The starting design was an antibody Fv that sat with both its heavy chain (HC) and light chain (LC) against a rhodanese domain-containing protein from Bacteroidota.

Target: MISGISEAKLKDWEQAQKPFQLIDVREADERVAHNIGGDWIPLGEIIRRREEISREIPVVFYCRKGIRSQIAIQRLLGTGQFNSDLLFNLTGGIGEG

Starting design: VH: EVQLQQSGPELVKPGASVKMSCKASGYTSDYDIMHWVKQKPGQGLEWIGFIYPSSGLTKYNEKFKGKATLTSDKSSSTAYMELSSLTSKDSAVYYCARSTVWPQYLLYWGQGTTLTVSS VL: DVLMTQTPLSLPVSLGDQASISCRSSQSLLSLSFTSRLEWYLQKPGQSPKLLIYKASNRASGVPDRFSGSGSGTDFTLKISRVEAEDLGVYYCFQNLNGLYTFGGGTKLEIK

Co-folded model of the target and the binder:
Amino acid sequence: MISGISEAKLKDWEQAQKPFQLIDVREADERVAHNIGGDWIPLGEIIRRREEISREIPVVFYCRKGIRSQIAIQRLLGTGQFNSDLLFNLTGGIGEG
Amino acid sequence: EVQLQQSGPELVKPGASVKMSCKASGYTSDYDIMHWVKQKPGQGLEWIGFIYPSSGLTKYNEKFKGKATLTSDKSSSTAYMELSSLTSKDSAVYYCARSTVWPQYLLYWGQGTTLTVSS
Amino acid sequence: DVLMTQTPLSLPVSLGDQASISCRSSQSLLSLSFTSRLEWYLQKPGQSPKLLIYKASNRASGVPDRFSGSGSGTDFTLKISRVEAEDLGVYYCFQNLNGLYTFGGGTKLEIK
């Protein structure tokens, strides 16, 4: 089961100064059109670039609807190199930009 | 290393239009984004807008909508800015500056194109 | 619209002095990952601007360690621990949160 997190909960983490990594798994055109931050690792590159992803602090993945980011987490868990307790899907994504 | 070569100085009359260019050489990628920045003599920097050549997406500072039009020719790695309905307020140095989708800071800048609008 | 306010507008110094430049934004520049979308640029006389600092505190490649950036959210500071002649020019802060791009008004570092 992949953990979900809301934008509201992320704001709580931010206010509590809880460290986390944010990852945008959308395509380049989508990020250029609507950039809310985080490291940019499109879904198709997630395994090749997995060394850029923390294994020590929570990591939140996002896309437009929450589907591609869920797939990204599934692929990373499939490597056996990541702790499922640290990987979070932004529930419902960020929507249209 | 990336270099941005801008077109030469322009002297034009009020009411005319001008189109200036910014050619990138060296390392380029499909993720490159070209920004344009205005600087009036003795004044600060103003962001005009950007173009993302891979899709043609543009974004403009609202102040420059209707004044500036950004285009590109991806095959020649050249970005263009056209300024229309010129007045003396448009006299400035115009810079191009390059970012990418990631990272997005403006690491490479052109040398500037001086535009003088004079009757 | 994000307004970026720099102080002072002019900062006269002697070579070897410590310098401090302030930038304040009208809105928080924090992304969801606690990184501030704030950069510092230097424009030396007769030259194009050059990147000094990104993400509020990270020095760009080749930038001397006498430059340091600090701050988060709305209030940011650029410090130069010992000013050299090559540091003279105009410093600009710049925000790039959510595709909204704004320069500060600039701070001129000059010999008094």

Nothing was measured; all structures and outcomes were computed predictions. Numbering is sequential along each chain, and residues without an HC or LC label belong to the target.

The HC loops gathered around the helix bearing Ala28 to Ala33 and reached Asn35 and Trp40. The first LC loop lay against Glu14, Phe20 and Leu22.

## Mutant 1

HC Val101, nestled among Ala28, Arg31, Val32 and Trp40, changed to Tyr; LC Leu32, on Leu22, to Phe; and LC Arg37, near Arg31, to Tyr. This left a far weaker predicted binder, with no reliable placement on the target. The rings may have been too bulky, and the starting design remained the parent sequence.

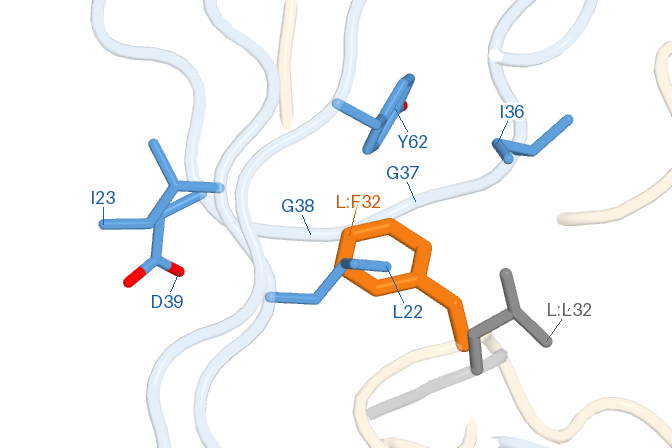
LC Leu32 (gray) to Phe (orange), overlaid on the parent's pose near target Leu22, Ile36 and Tyr62 (blue). Only one of the repeated predictions is pictured each time, with dashes for its possible hydrogen bonds; only those that persist from model to model count as bonds in the text.

## Mutant 2

HC Tyr31, on Ala28 and Trp40, changed to Lys; LC Leu30, grazing Glu14, to Lys; LC Ser33, on Leu22, to Thr; and LC Phe34, against Trp13, Glu14, Gln17 and Phe20, to Tyr. In silico, affinity was on par with the parent sequence, which was retained. HC Lys31 kept Trp40 and LC Thr33 kept Leu22. LC Tyr34 lost steady contact, so the contacts did not explain the tie.

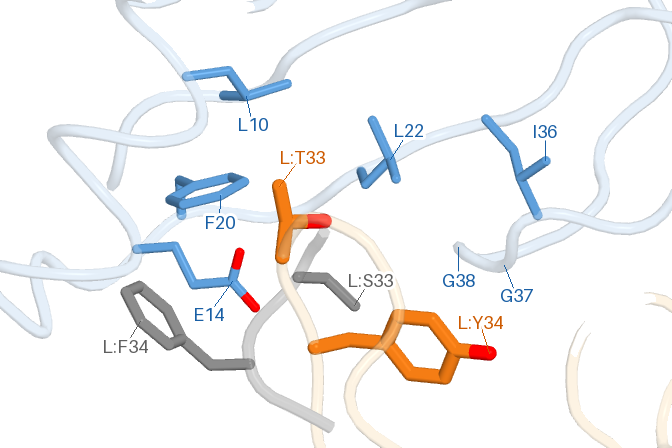
LC Phe34 to Tyr and LC Ser33 to Thr, with Glu14, Phe20 and Leu22.

## Mutant 3

HC Trp102, on Asp39 and Trp40, changed to Ser, and LC Arg37, near Arg31, to Leu. HC Ser29 and LC Tyr101, neither in steady contact, both changed to Phe. Incorporating these was predicted to boost affinity, and all were carried forward.

HC Ser102 hydrogen-bonded to Arg31 while still touching Trp40, LC Leu37 brushed Asn35, and LC Leu32 gained a backbone hydrogen bond with Ile36. Giving Arg31 a polar partner and removing a neighbouring positive charge probably helped, although no change was tested alone.

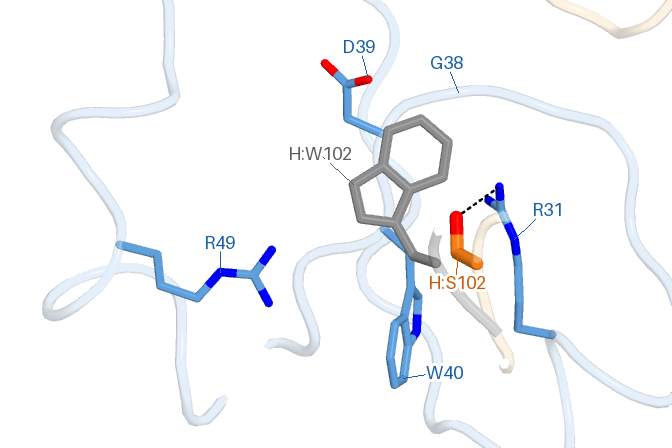
HC Trp102 to Ser, with Arg31, Asp39 and Trp40.

## Mutant 4

HC Asp32, without steady contact, changed to Tyr; LC Ser31, grazing Ile36 and Gly37, to Thr; and LC Gly99, skimming Val32 through Asn35, to Ile. The computed effect was a large decrease in binding, and no dependable pose emerged. Possibly isoleucine could not fit where glycine had lain so close to the target.

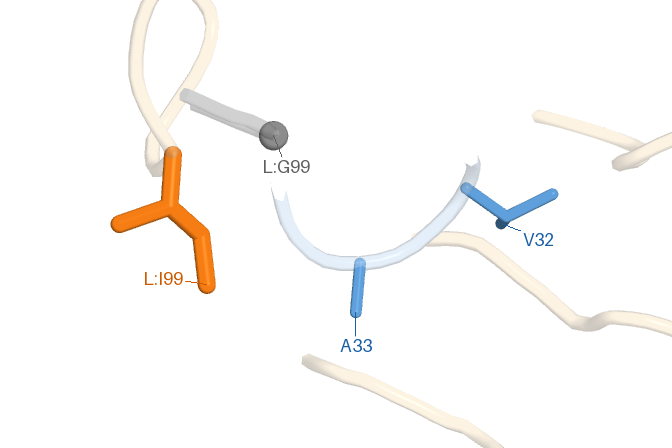
LC Gly99 to Ile, overlaid on the parent's pose near Val32 and Ala33.

## Mutant 5

HC Ile33, on Val32, changed to Val; HC Pro103, without steady contact, to Asn; and LC Leu97, brushing Asn35 and Ile36, to Tyr. The predicted binding outlook was positive, and this became the parent sequence.

LC Tyr97 rested on Ile36, HC Val33 kept Val32, and HC Asn103 grazed Arg31 and Asn35. New hydrogen bonds joined HC Ser55 to Asp29 and the HC Ser102 backbone to Arg31. Together these apparently outweighed packing lost elsewhere on Val32 and Ala33.

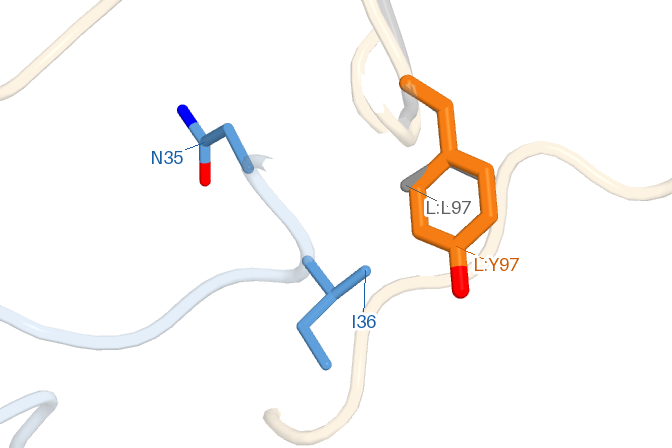
LC Leu97 to Tyr, with Asn35 and Ile36.

## Mutant 6

LC Leu32, which touched Glu7, Leu22, Ile36 and Tyr62, changed to Asp, and LC Leu37, on Asn35, to Phe. Compared with the parent sequence, the pair was predicted to reduce affinity. LC Phe37 reached Ile36 and Gly37, but LC Asp32 lost leucine's packing and backbone bond. It also sat beside Glu7, which probably repelled it.

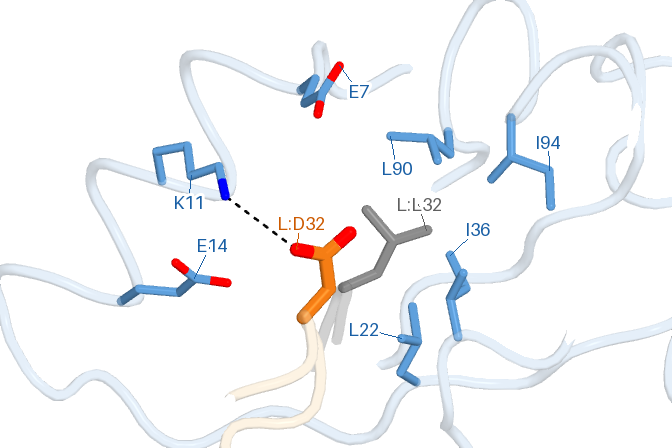
LC Leu32 to Asp, with Glu7, Leu22 and Ile36.

## Mutant 7

HC Tyr52, on Ala28, changed to Leu, and LC Ser31, lightly touching Ile36 and Gly37, to Thr. This left a stronger predicted binder, which became the parent sequence.

HC Leu52 covered both Ala28 and Asp29, LC Thr31 settled onto Ile36 and Gly37, and HC Gln104 regained a hydrogen bond to Asn35. Threonine's extra methyl may have filled a gap, though either change could have supplied the gain.

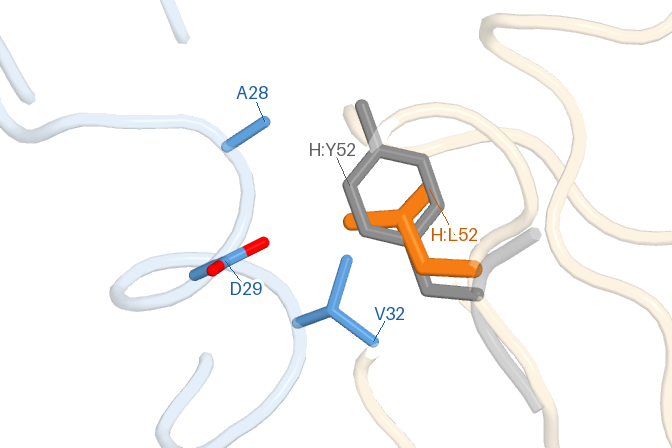
HC Tyr52 to Leu, with Ala28, Asp29 and Val32.

## Mutant 8

HC Phe50, on Val32, changed to Val; LC Ser33, on Leu22, to Gln; and LC Phe34, now against Leu10, Lys11, Glu14 and Phe20, to Ala. In silico, affinity declined. LC Gln33 bonded to the Phe20 backbone, but HC Val50 hardly reached Val32 and LC Ala34 kept only Glu14. Removing both rings likely sacrificed too much hydrophobic contact.

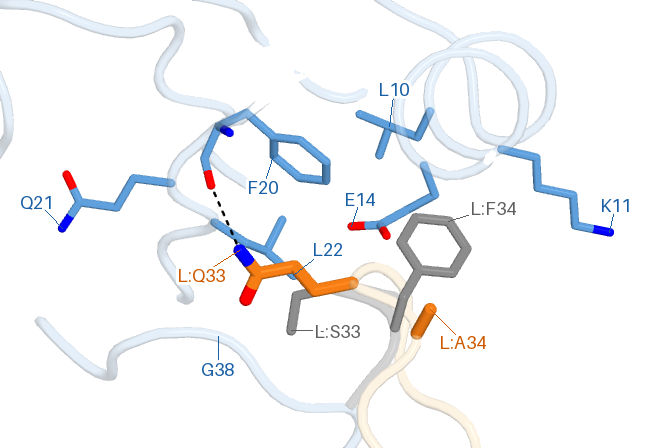
LC Ser33 to Gln and LC Phe34 to Ala, with Glu14, Phe20 and Leu22.

## Mutant 9

HC Val33, on Val32, changed to Pro, and LC Leu32, against Glu7, Ile36 and Tyr62, to His. Incorporating both was expected to reduce affinity sharply. HC Pro33 still touched Val32. LC His32 bonded to Glu7 and touched Leu10 but let go of Ile36, suggesting that a polar contact could not replace leucine's fit. Proline may also have strained its loop.

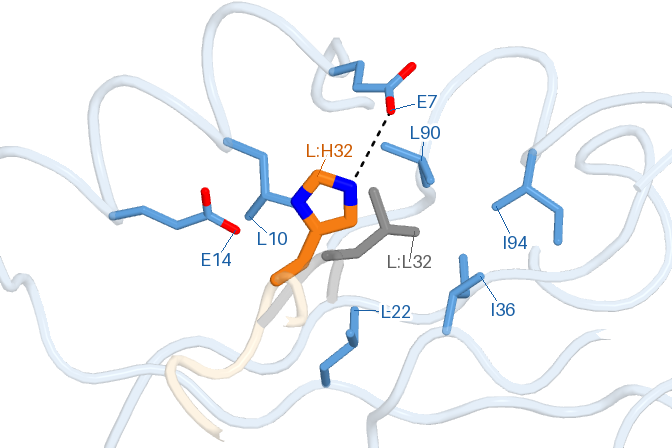
LC Leu32 to His, with Glu7, Leu10 and Ile36.

## Mutant 10

HC Asp32, still without a steady partner, changed to Tyr, and LC Phe34, spanning Leu10, Lys11, Glu14 and Phe20, to Gly. The computed effect was a decrease in binding. LC Gly34 only grazed Glu14, while LC Leu32 left Ile36 for Leu10 and Lys11. The ring may have helped hold its loop in place.

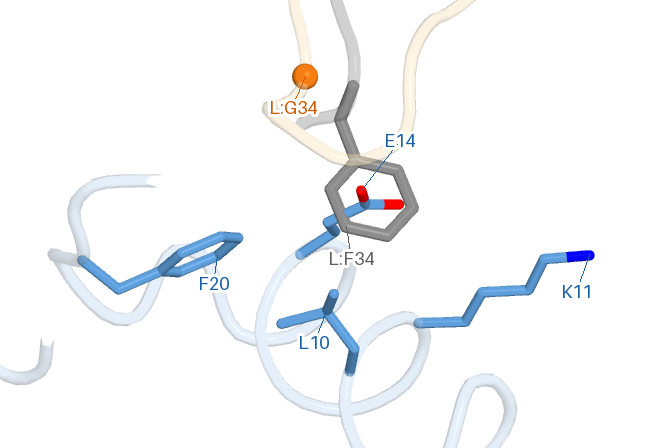
LC Phe34 to Gly, with Leu10, Lys11, Glu14 and Phe20.

## Mutant 11

LC Phe34, on that same patch, changed to Ser; LC Tyr97, on Ile36, to Val; and LC Gly99, skimming Val32 through Asn35, to Phe. The predicted binding outlook was strongly negative. LC Ser34 kept only Glu14, and LC Val97 lost Ile36. LC Phe99 met Ala33, His34 and Gly97, but its bulk perhaps displaced HC Gln104 and LC Asn98, which both lost hydrogen bonds to Asn35.

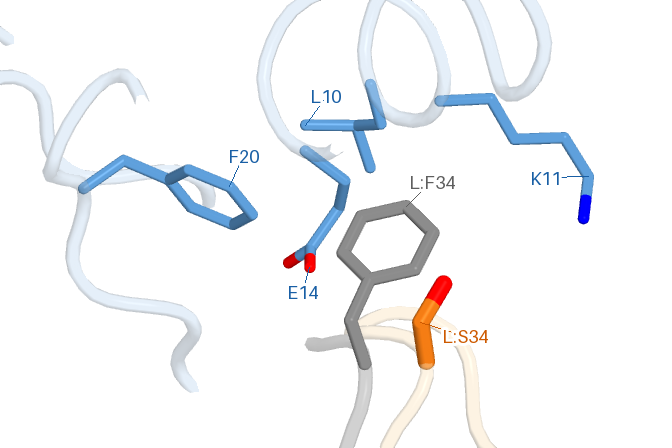
LC Phe34 to Ser, with Leu10, Glu14 and Phe20.

## Mutant 12

HC Val33, on Val32, changed to Leu; LC Ser33, on Leu22, to Arg; and LC Asn98, hydrogen-bonded to His34 and Asn35, to Asp. The set was predicted to reduce affinity greatly. LC Arg33 formed a salt bridge with Glu14 and HC Leu33 kept Val32, but LC Asp98 merely brushed Ala33. Its lost bonds, along with lost HC contacts at Ala28 and Asp29, probably outweighed the bridge.

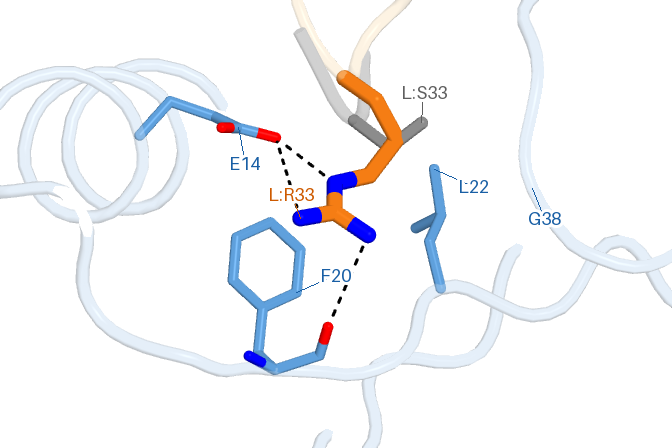
LC Ser33 to Arg, with Glu14, Phe20 and Leu22.

## Mutant 13

LC Phe34, on the patch around Phe20, changed to Gly, and LC Gly99, beside Val32 through Asn35, to Ile. This left a much weaker predicted binder. LC Gly34 scarcely touched Glu14, and although LC Ile99 made a backbone bond with Ala33, packing on Asn35 and Ile36 loosened. The drop exceeded that of mutant 10, which shared LC Gly34, pointing to an added cost from isoleucine.

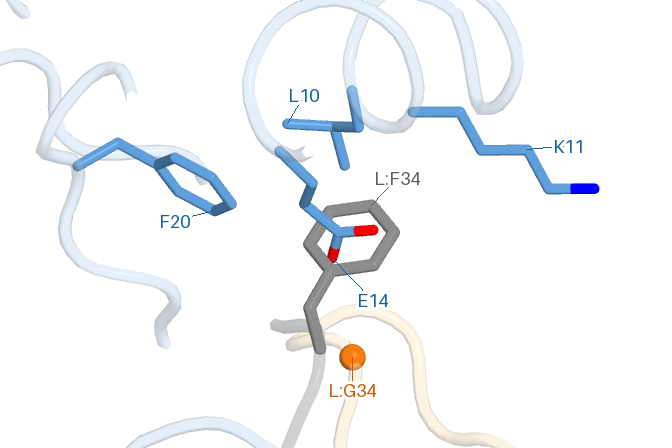
LC Phe34 to Gly, with Leu10, Glu14 and Phe20.

## Mutant 14

HC Leu52, on Ala28 and Asp29, changed to Thr; HC Ser102, bonded through its backbone to Arg31, to Ala; and LC Gly99, beside Val32 through Asn35, to Leu. In silico, affinity fell steeply. HC Thr52 made only glancing contact, while HC Ala102 kept its bond and touched Trp40. LC Leu99 pressed on Ala33 and hydrogen bonds to Asn35 vanished, again suggesting crowding.

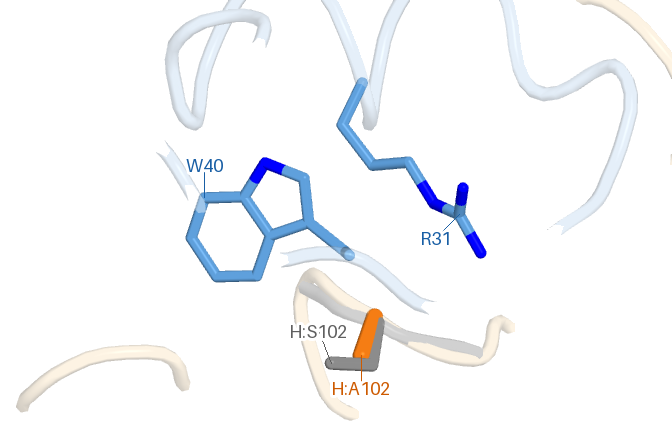
HC Ser102 to Ala, with Arg31 and Trp40.

## Mutant 15

HC Ser55, bonded to Asp29, changed to Lys; LC Phe34, on the Phe20 patch, to Trp; and LC Asn98, bonded to His34 and Asn35, to His. Incorporating these was predicted to lower affinity. LC Trp34 preserved the ring's contacts, so the likelier costs were the hydrogen bonds that HC Lys55 and LC His98 failed to keep.

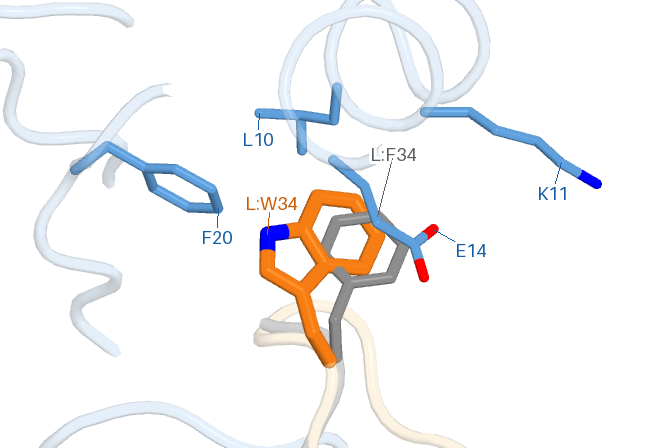
LC Phe34 to Trp, with Leu10, Lys11, Glu14 and Phe20.

## Mutant 16

HC Ser55, bonded to Asp29, changed to Lys, and HC Gln104, bonded to Asn35, to Asn. Computed binding decreased, and both hydrogen bonds gave way to faint contacts. Lysine formed no salt bridge despite nearby Glu27 and Asp29, and asparagine was probably too short to replace glutamine.

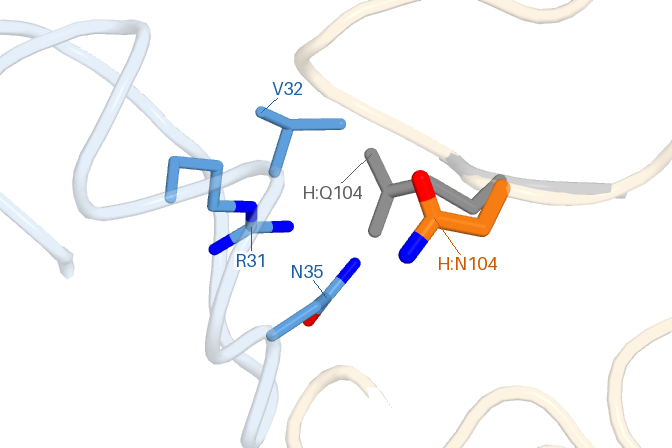
HC Gln104 to Asn, with Arg31, Val32 and Asn35.

## Mutant 17

HC Val33, on Val32, changed to Gln, and HC Ser102, bonded to Arg31, to Tyr. The predicted binding outlook was negative. Both positions kept their contacts and HC Tyr102 added Trp40, while LC Asn98 slipped off Ile36. The contacts did not clearly explain the decline.

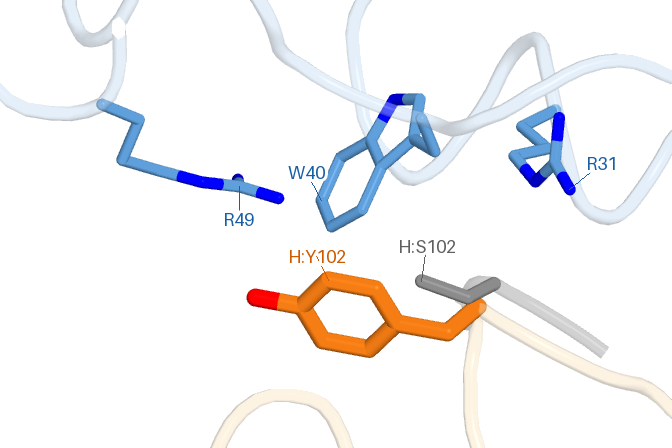
HC Ser102 to Tyr, with Arg31, Trp40 and Arg49.

## What the predictions favored

Mutant 7, which also carried the changes of mutants 3 and 5, was the best design, with far better predicted binding than the start.

Final design: VH: EVQLQQSGPELVKPGASVKMSCKASGYTFDYDVMHWVKQKPGQGLEWIGFILPSSGLTKYNEKFKGKATLTSDKSSSTAYMELSSLTSKDSAVYYCARSTVSNQYLLYWGQGTTLTVSS VL: DVLMTQTPLSLPVSLGDQASISCRSSQSLLTLSFTSLLEWYLQKPGQSPKLLIYKASNRASGVPDRFSGSGSGTDFTLKISRVEAEDLGVYYCFQNYNGLFTFGGGTKLEIK

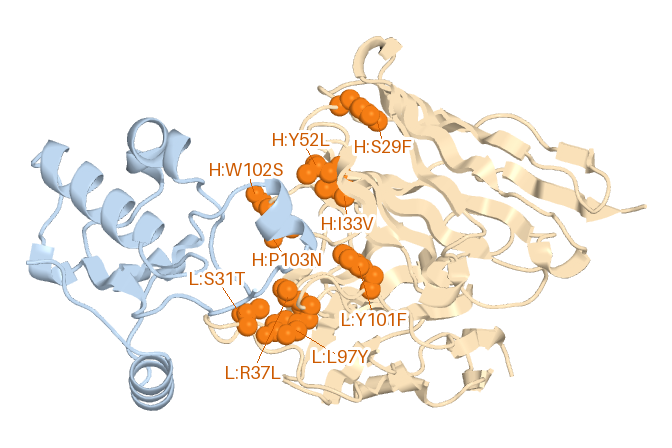
The final complex, with the target pale blue, the binder pale orange and side chains that differ from the start as orange spheres.

Along the target's Ala28 to Ala33 helix, the predictions favored hydrophobic packing from HC Val33, HC Phe50, HC Leu52 and HC Val101. Small residues supplied the hydrogen bonds, with HC Ser55 facing Asp29 and HC Ser102 facing Arg31.

The following loop, His34 to Gly37, favored the amides of HC Gln104 and LC Asn98, with LC Thr31, LC Leu32 and LC Tyr97 offering nonpolar surface to Ile36. The Phe20 patch appeared to prefer an aromatic residue at LC position 34, although tyrosine was tolerated there without steady contact.

The predictions argued against bulk in place of LC Gly99, polar or charged replacements for LC Leu32, small replacements for LC Phe34, and probably positive charge beside Arg31. Because changes always came in groups, these preferences remained inferences. New contacts did not make up for disrupting the hydrogen bonds to Asp29, His34 and Asn35.